# Designing a minibinder for a Vagococcus HicB antitoxin

The target is a HicB family antitoxin of a type II toxin-antitoxin system from Vagococcus, possibly just one domain of it.

Target sequence: MKKIYPAVFSEEEAGGYYIQFPDLEGNGTQGDTLEEGLDFASDYLGIVLSDLVEHNESLPKPSNIKDISVKDDEFVTLIEVDLSEYIQDNRLSRTNTNIPVWLKTRAEKQGINFSKLLTEALMNKLEV

Starting binder sequence: SIEEDREAVRKILKLVDPEKVDMEVKIKNGKPVIYVYRKEDGRLVLEGMARIPERALAAAKSI

This is the structural model for those sequences.
């Protein structure tokens, strides 16, 4: 369950980076090096997004990286997070469904994973 | 210095109402990291996070 959001890295006078996400409300994070900043940004993103999911809220739409204006001491980059590592109740649950036999048979012959497909469709419909 | 450590913590907290703030310190990669949450109607929402010097743990808890 991977999500990608742009983040703005601002170089701090004493060194290091301050990191903010245009699409999130919080104040972001900071790191002493680029490596630490990328790691903390991913952790911050995961915590914020997983809280939205667990409270039945839709995720904000990621801004397009080309639409983000930066100052001379700033740059934008993409931050990736795997939300499955942050969601506390990510347990699988059994769901029984009825679909037409001809459709089920064809899907099974092609090796389609019904649980994965259903999960992806639900995530898309719920905007998560 | 203590003043620099307190200012680093305060910088994060300036962006959150102190009366509605919860803080958590965890060890991440062997270093203390402070996570600052604001309260919204019984819900904790992450406001910011930053690495702090180990000596700053007492200062963070005194705020």
């Amino acid at each position: 369950m991977k999500k990608i959001y742009p983040a703005v890295f601002s170089e701090e006078e004493a060194g290091g980076y301050y990191i903010q996400f245009p699409d999130l409300e919080g104040n972001g994070t900071q790191g002493d090096t680029l490596e630490e900043g990328l790691d903390f940004a991913s952790d911050y993103l995961g915590i914020v997004l997983s809280d939205l999911v667990e409270h039945n809220e839709s995720l904000p739409k990621p801004s397009n990286i080309k639409d983000i204006s930066v100052k001379d001491d700033e740059f934008v980059t993409l931050i990736e997070v795997d939300l499955s590592e942050y969601i506390q109740d990510n347990r699988l649950s059994r769901t029984n469904t009825n679909i037409p036999v001809w459709l089920k048979t064809r899907a099974e012959k092609q090796g389609i994973n019904f649980s994965k497909l259903l999960t992806e469709a639900l995530m898309n419909k719920l905007e998560v | 210095s203590i003043e620099e450590d307190r200012e680093a913590v305060r910088k994060i907290l300036k962006l959150v109402d102190p009366e509605k703030v919860d803080m958590e310190v965890k060890i991440k990669n062997g270093k203390p990291v402070i996570y600052v949450y604001r309260k919204e109607d019984g819900r904790l929402v992450l406001e910011g996070m930053a690495r702090i010097p180990e000596r700053a743990l007492a200062a963070a808890k005194s705020i």

All structures and binding outcomes here are predictions, with no affinity measurements behind them.

## 1. Position 46

The binder's Leu46, on its third strand, rests against the target's Tyr44, Ile47 and Val48. What happens with tyrosine in place of Leu46?

The swap is predicted to weaken binding sharply, so the starting design remains the reference. The candidate has no reliable bound pose. A rigid ring with a polar tip probably fits this hydrophobic patch less well than leucine does.

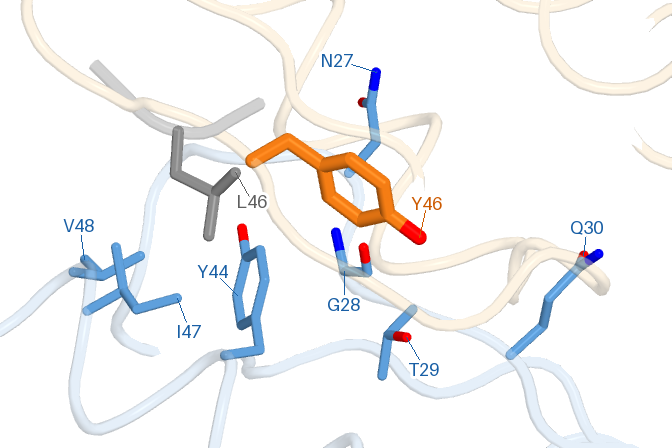
Tyrosine in place of Leu46, overlaid on the earlier pose near target Tyr44, Ile47 and Val48, with the old side chain gray, the new one orange and target residues blue. Dashes in these pictures mark polar contacts in a single prediction; the text follows the consensus of the predictions, so the two can differ.

## 2. Position 40

On the binder's second strand, Glu40 lies close to the target's Glu25, another negative charge. How does lysine in place of Glu40 fare?

The modelled interface improves, and this candidate becomes the reference. Lys40 forms a salt bridge with Glu25. Turning repulsion into attraction likely outweighs the loss of a contact between binder Ala50 and target Gln30.

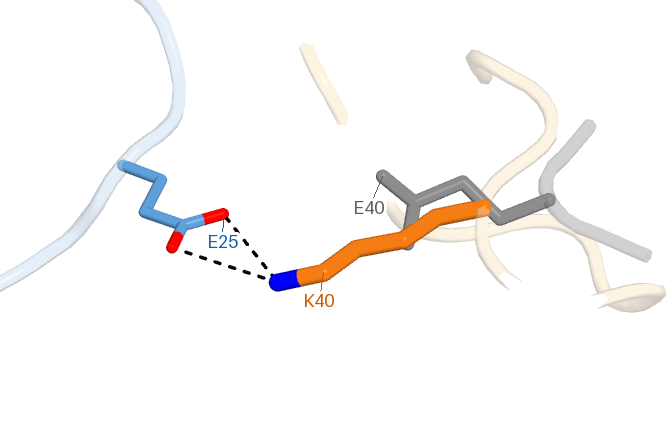
Lysine in place of Glu40, beside target Glu25.

## 3. Position 52

Ile52, in the loop after the binder's third strand, makes no consistent contact with the target. What does arginine in place of Ile52 do?

It ranks higher and is carried forward. Arg52 forms a salt bridge with target Asp32, hydrogen bonds to the backbone of Ala14 and Gly15, and uses its own backbone to bond to Gln30. Its reach and multiple hydrogen bond donors seem to tie these parts of the target together. Elsewhere, binder Lys40 gains a salt bridge with target Glu57, while binder Ile12 and Lys14 lose contacts.

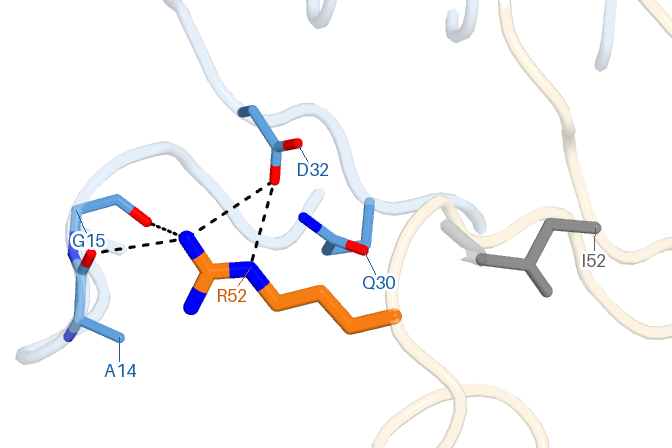
Arginine in place of Ile52 near target Ala14, Gly15, Gln30 and Asp32, with the old binder overlaid on the new pose.

## 4. Position 49

The binder's Met49, on the third strand, hydrogen bonds through its backbone to target Gly28, Thr29 and Gln30, and lies against Phe40 and Tyr44. What follows from arginine in place of Met49?

The calculation disfavors this swap, and the reference stands. Arg49 gains a salt bridge with target Asp43 and a hydrogen bond to the Phe40 backbone, but gives up the aromatic packing and the backbone bond to Gln30. Binder Lys28 and Asn29 also lose hold of target Asp39. The new charge pair apparently cannot replace methionine's nonpolar fit.

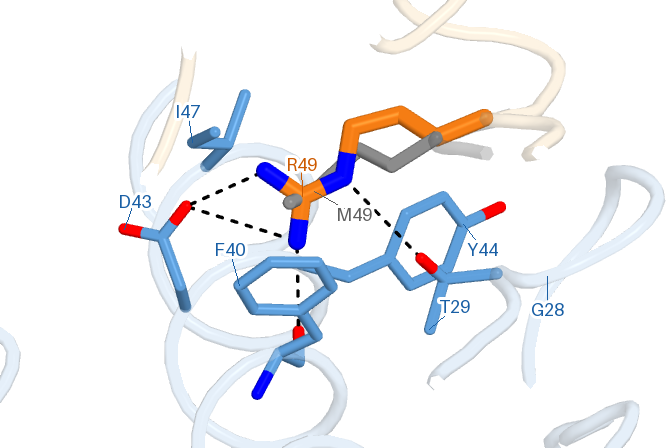
Arginine in place of Met49, among target Gly28, Thr29, Phe40, Asp43 and Tyr44.

## 5. Position 49

The reference still has Met49 against the target's Phe40 and Tyr44. How does isoleucine in place of Met49 compare?

This candidate is expected to be a much weaker binder, so methionine stays. Ile49 keeps the backbone bonds to target Gly28 and Thr29 and the contact with Tyr44, but loses Phe40 and Gln30. Hydrophobicity alone seems insufficient: a short side chain that branches near the backbone probably cannot follow methionine's path to both rings.

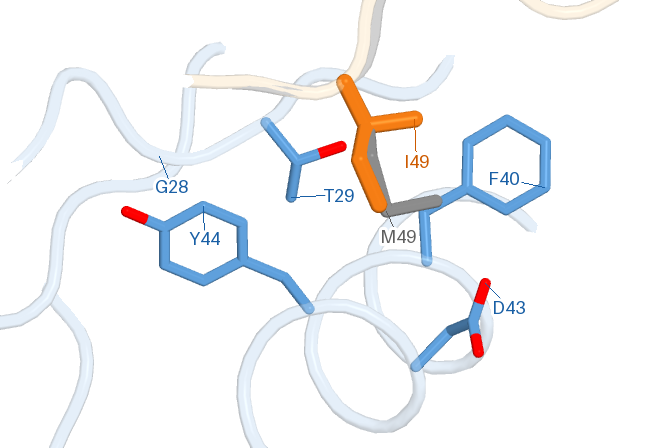
Isoleucine in place of Met49, near target Gly28, Thr29, Phe40 and Tyr44.

## 6. Position 52

The binder's Arg52 engages target Ala14, Gly15, Gln30 and Asp32. What is the effect of asparagine in place of Arg52?

The candidate ranks far lower and is set aside. No dependable pose emerges, so its contacts cannot be read. Asparagine is polar but short and neutral, and presumably cannot span the same partners.

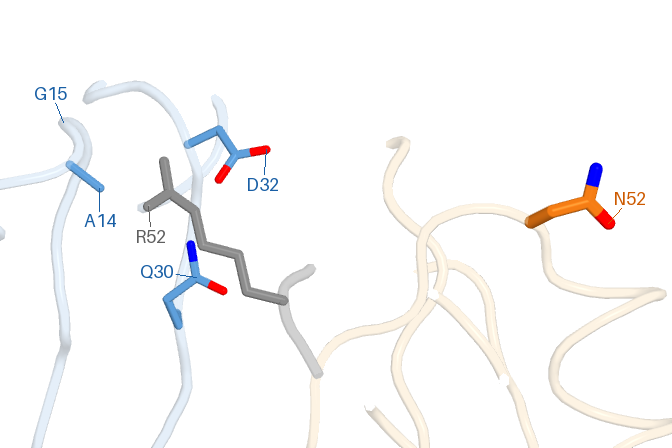
Asparagine in place of Arg52, overlaid on the earlier pose near target Ala14, Gly15, Gln30 and Asp32.

## 7. Position 52

The binder's Arg52 links the target's Ala14 and Gly15 loop to Gln30 and Asp32. What about glutamine in place of Arg52?

The modelled interface deteriorates, and arginine is retained. Gln52 hydrogen bonds to Gln30 and Asp32 but misses the loop and cannot form a salt bridge. Alongside the isoleucine and asparagine results, this suggests that both length and positive charge count here.

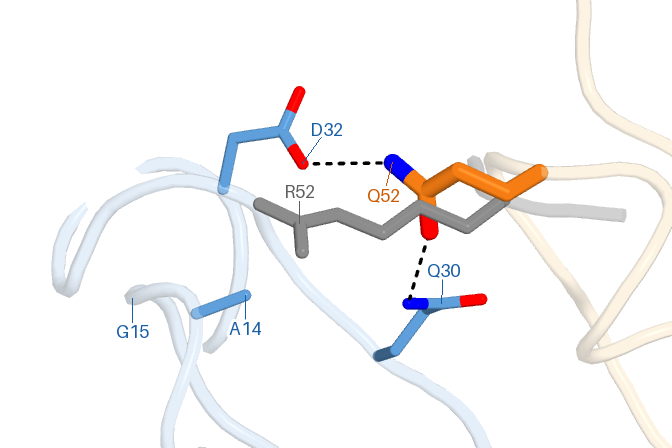
Glutamine in place of Arg52, with target Ala14, Gly15, Gln30 and Asp32.

## 8. Position 28

Lys28, on the binder's first strand, forms salt bridges with target Asp39 and Asp43 and leans on Phe40. How does the interface respond to glutamate in place of Lys28?

The swap is predicted to weaken binding and is not kept. Glu28 still touches Phe40, but both salt bridges vanish and its negative charge sits near Asp43. Neighboring binder Asn29 also loses its bond to Asp39. Repulsion from this acidic helix is the likely cause.

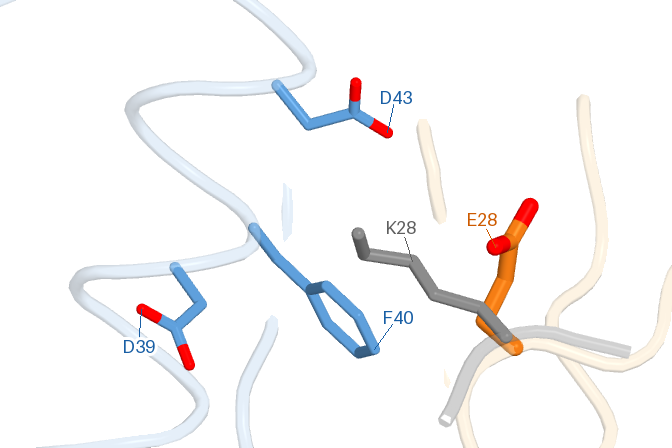
Glutamate in place of Lys28, facing target Asp39, Phe40 and Asp43.

## 9. Position 50

The binder's Ala50, on the third strand, only grazes target Gln30. What comes of leucine in place of Ala50?

The calculation favors this candidate, which becomes the new reference. Leu50 settles against target Thr29 and Gln30, probably covering surface that alanine leaves open. Nearby contacts shift too: binder Lys31 gains a salt bridge with target Asp32, while binder Lys28 loses its bridge with Asp39.

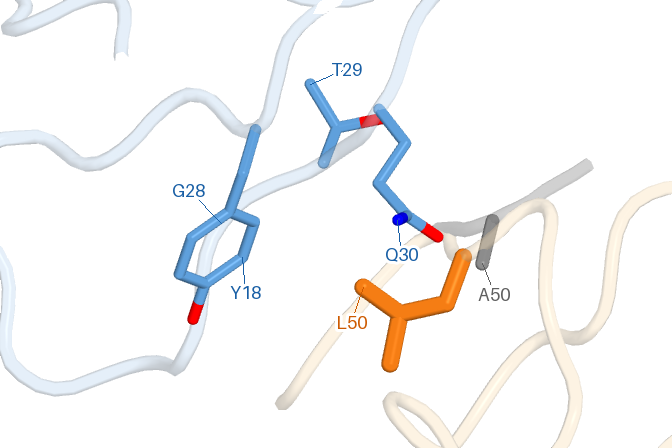
Leucine in place of Ala50, beside target Thr29 and Gln30.

## 10. Position 47

Glu47, on the binder's third strand, touches target Gly26 and hydrogen bonds through its backbone to Asn27 and Tyr44. What happens with asparagine in place of Glu47?

Predicted binding weakens greatly, and the reference is unchanged. The candidate cannot be placed on the target with confidence. The contacts do not readily explain this, since asparagine could make the same backbone bonds. Its lower tendency to form strands may play a part.

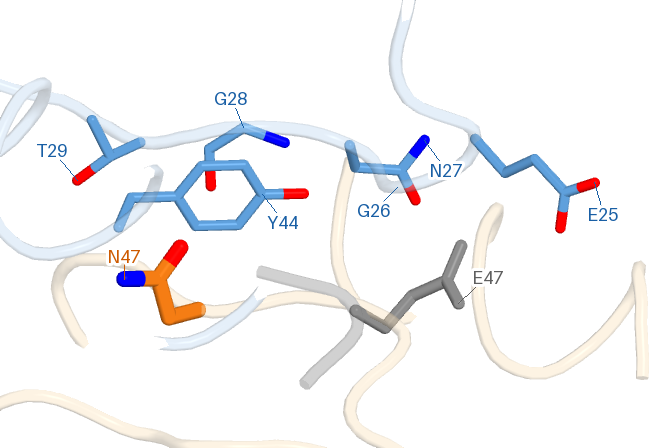
Asparagine in place of Glu47, overlaid on the earlier pose near target Gly26, Asn27 and Tyr44.

## 11. Position 51

The binder's loop residue Arg51 forms salt bridges with target Asp32 and Glu36, and both touches Gln30 and bonds to it through its backbone. How does phenylalanine in place of Arg51 fare?

It ranks about level with the reference, so arginine stays. Phe51 keeps the backbone bond and spreads over target Gln30, Gly31, Asp32, Glu36 and Phe40. Broader packing appears to make up for the lost salt bridges.

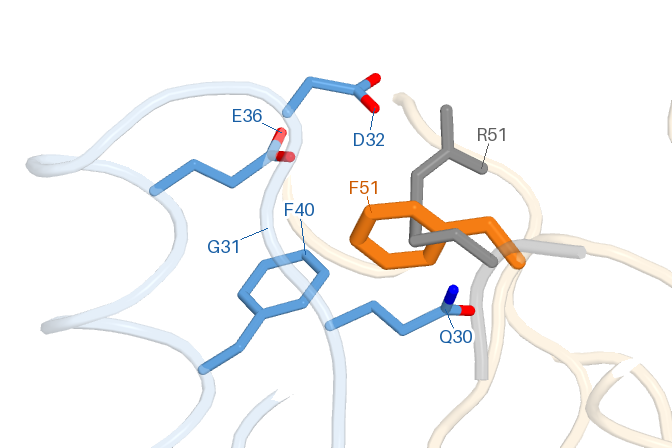
Phenylalanine in place of Arg51, with target Gln30, Gly31, Asp32, Glu36 and Phe40.

## 12. Position 38

Arg38, on the binder's second strand, makes only faint contact with target Glu25. What does lysine in place of Arg38 do?

Predicted binding is essentially unchanged, and the swap is not adopted. Lys38 forms a salt bridge with Glu25, but the position was already positive, which may be why there is little to gain.

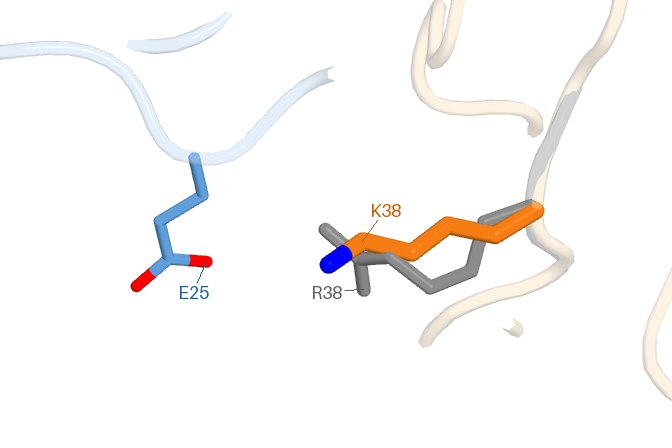
Lysine in place of Arg38, near target Glu25.

## 13. Position 29

The binder's Asn29, in the loop after the first strand, hydrogen bonds to target Asp39. What is the effect of lysine in place of Asn29?

The calculation has no real preference, and the reference holds. Lys29 replaces the hydrogen bond with a salt bridge to the same aspartate. Trading one polar contact for another seems to be worth little here.

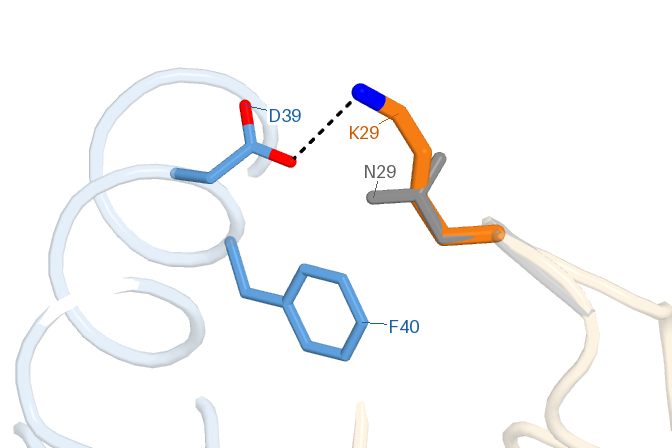
Lysine in place of Asn29, near target Asp39 and Phe40.

## 14. Position 55

Arg55, in the binder's second helix, forms a salt bridge with target Glu12 and lies along Tyr18 and Gln30. How does histidine in place of Arg55 compare?

This candidate is strongly disfavored by the calculation and is dropped. Its position on the target is uncertain. Histidine is shorter and mostly neutral, so it probably cannot pair with the glutamate while also covering the other two residues.

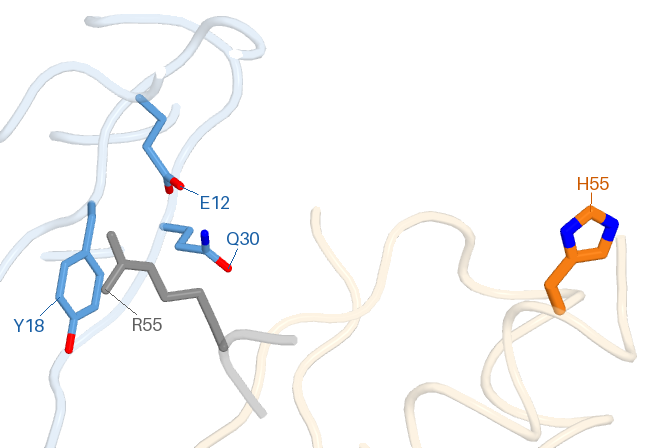
Histidine in place of Arg55, overlaid on the earlier pose near target Glu12, Tyr18 and Gln30.

## 15. Position 43

On the binder's third strand, Arg43 forms salt bridges with target Asp51 and Glu57 and rests against His55. What follows from glutamine in place of Arg43?

A weaker binder is expected, so Arg43 remains. Gln43 merely brushes His55. Without arginine's charge and reach, the position apparently loses its grip on the two acids.

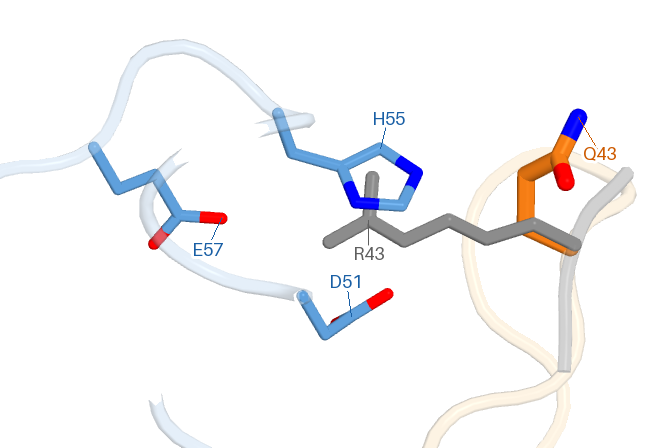
Glutamine in place of Arg43, with target Asp51, His55 and Glu57.

## 16. Position 59

Ala59, in the binder's second helix, sits against target Asn27. What happens with glutamate in place of Ala59?

The modelled interface deteriorates markedly, and the reference is kept. Glu59 maintains the contact and adds a hydrogen bond to Asn27, while binder Leu50 loses touch with target Thr29. These changes hardly explain so large a drop. Fitting a bigger, negative side chain against an acidic target may be costly.

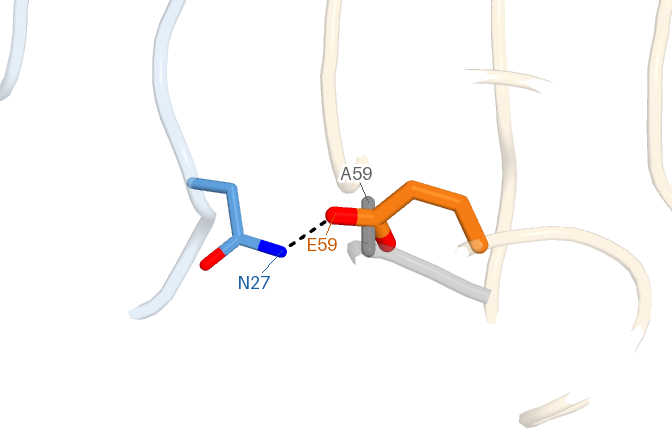
Glutamate in place of Ala59, beside target Asn27.

## What the predictions favor

The best design is candidate 9, with lysine in place of Glu40, leucine in place of Ala50 and arginine in place of Ile52. It ranks far higher than the start, and its interface is predicted with confidence.

Final binder sequence: SIEEDREAVRKILKLVDPEKVDMEVKIKNGKPVIYVYRKKDGRLVLEGMLRRPERALAAAKSI

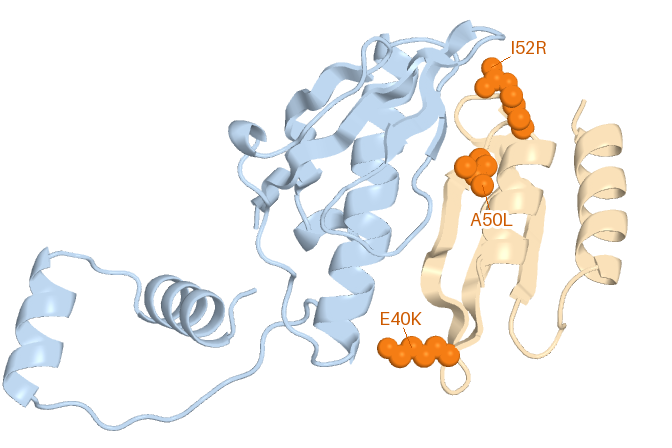
The final complex, with the target pale blue, the binder pale orange and side chains that differ from the start shown as orange spheres.

The modelled interface centers on the binder's third strand, where Glu47 and Met49 pair their backbones with the target's Asn27 to Gln30 stretch. The predictions favor keeping that glutamate and supporting the strand with well-fitted nonpolar side chains: Leu46 against target Tyr44, Ile47 and Val48, flexible Met49 against Phe40 and Tyr44, and Leu50 over Thr29 and Gln30.

Around this core, they favor long, positive side chains facing the target's acids. In the final model, binder Lys28 pairs with target Asp43, Lys40 with Glu57, Arg43 with Asp51 and Glu57, and both Arg52 and Arg55 with Glu12. There is more freedom at binder positions 29 and 38, which accept lysine, and at 51, which accepts phenylalanine.

The calculations disfavor glutamate at binder positions 28, 40 and 59, shorter neutral residues at 43, 52 and 55, tyrosine at 46, asparagine at 47, and arginine or isoleucine at 49, even when such a swap brings a new hydrogen bond or salt bridge.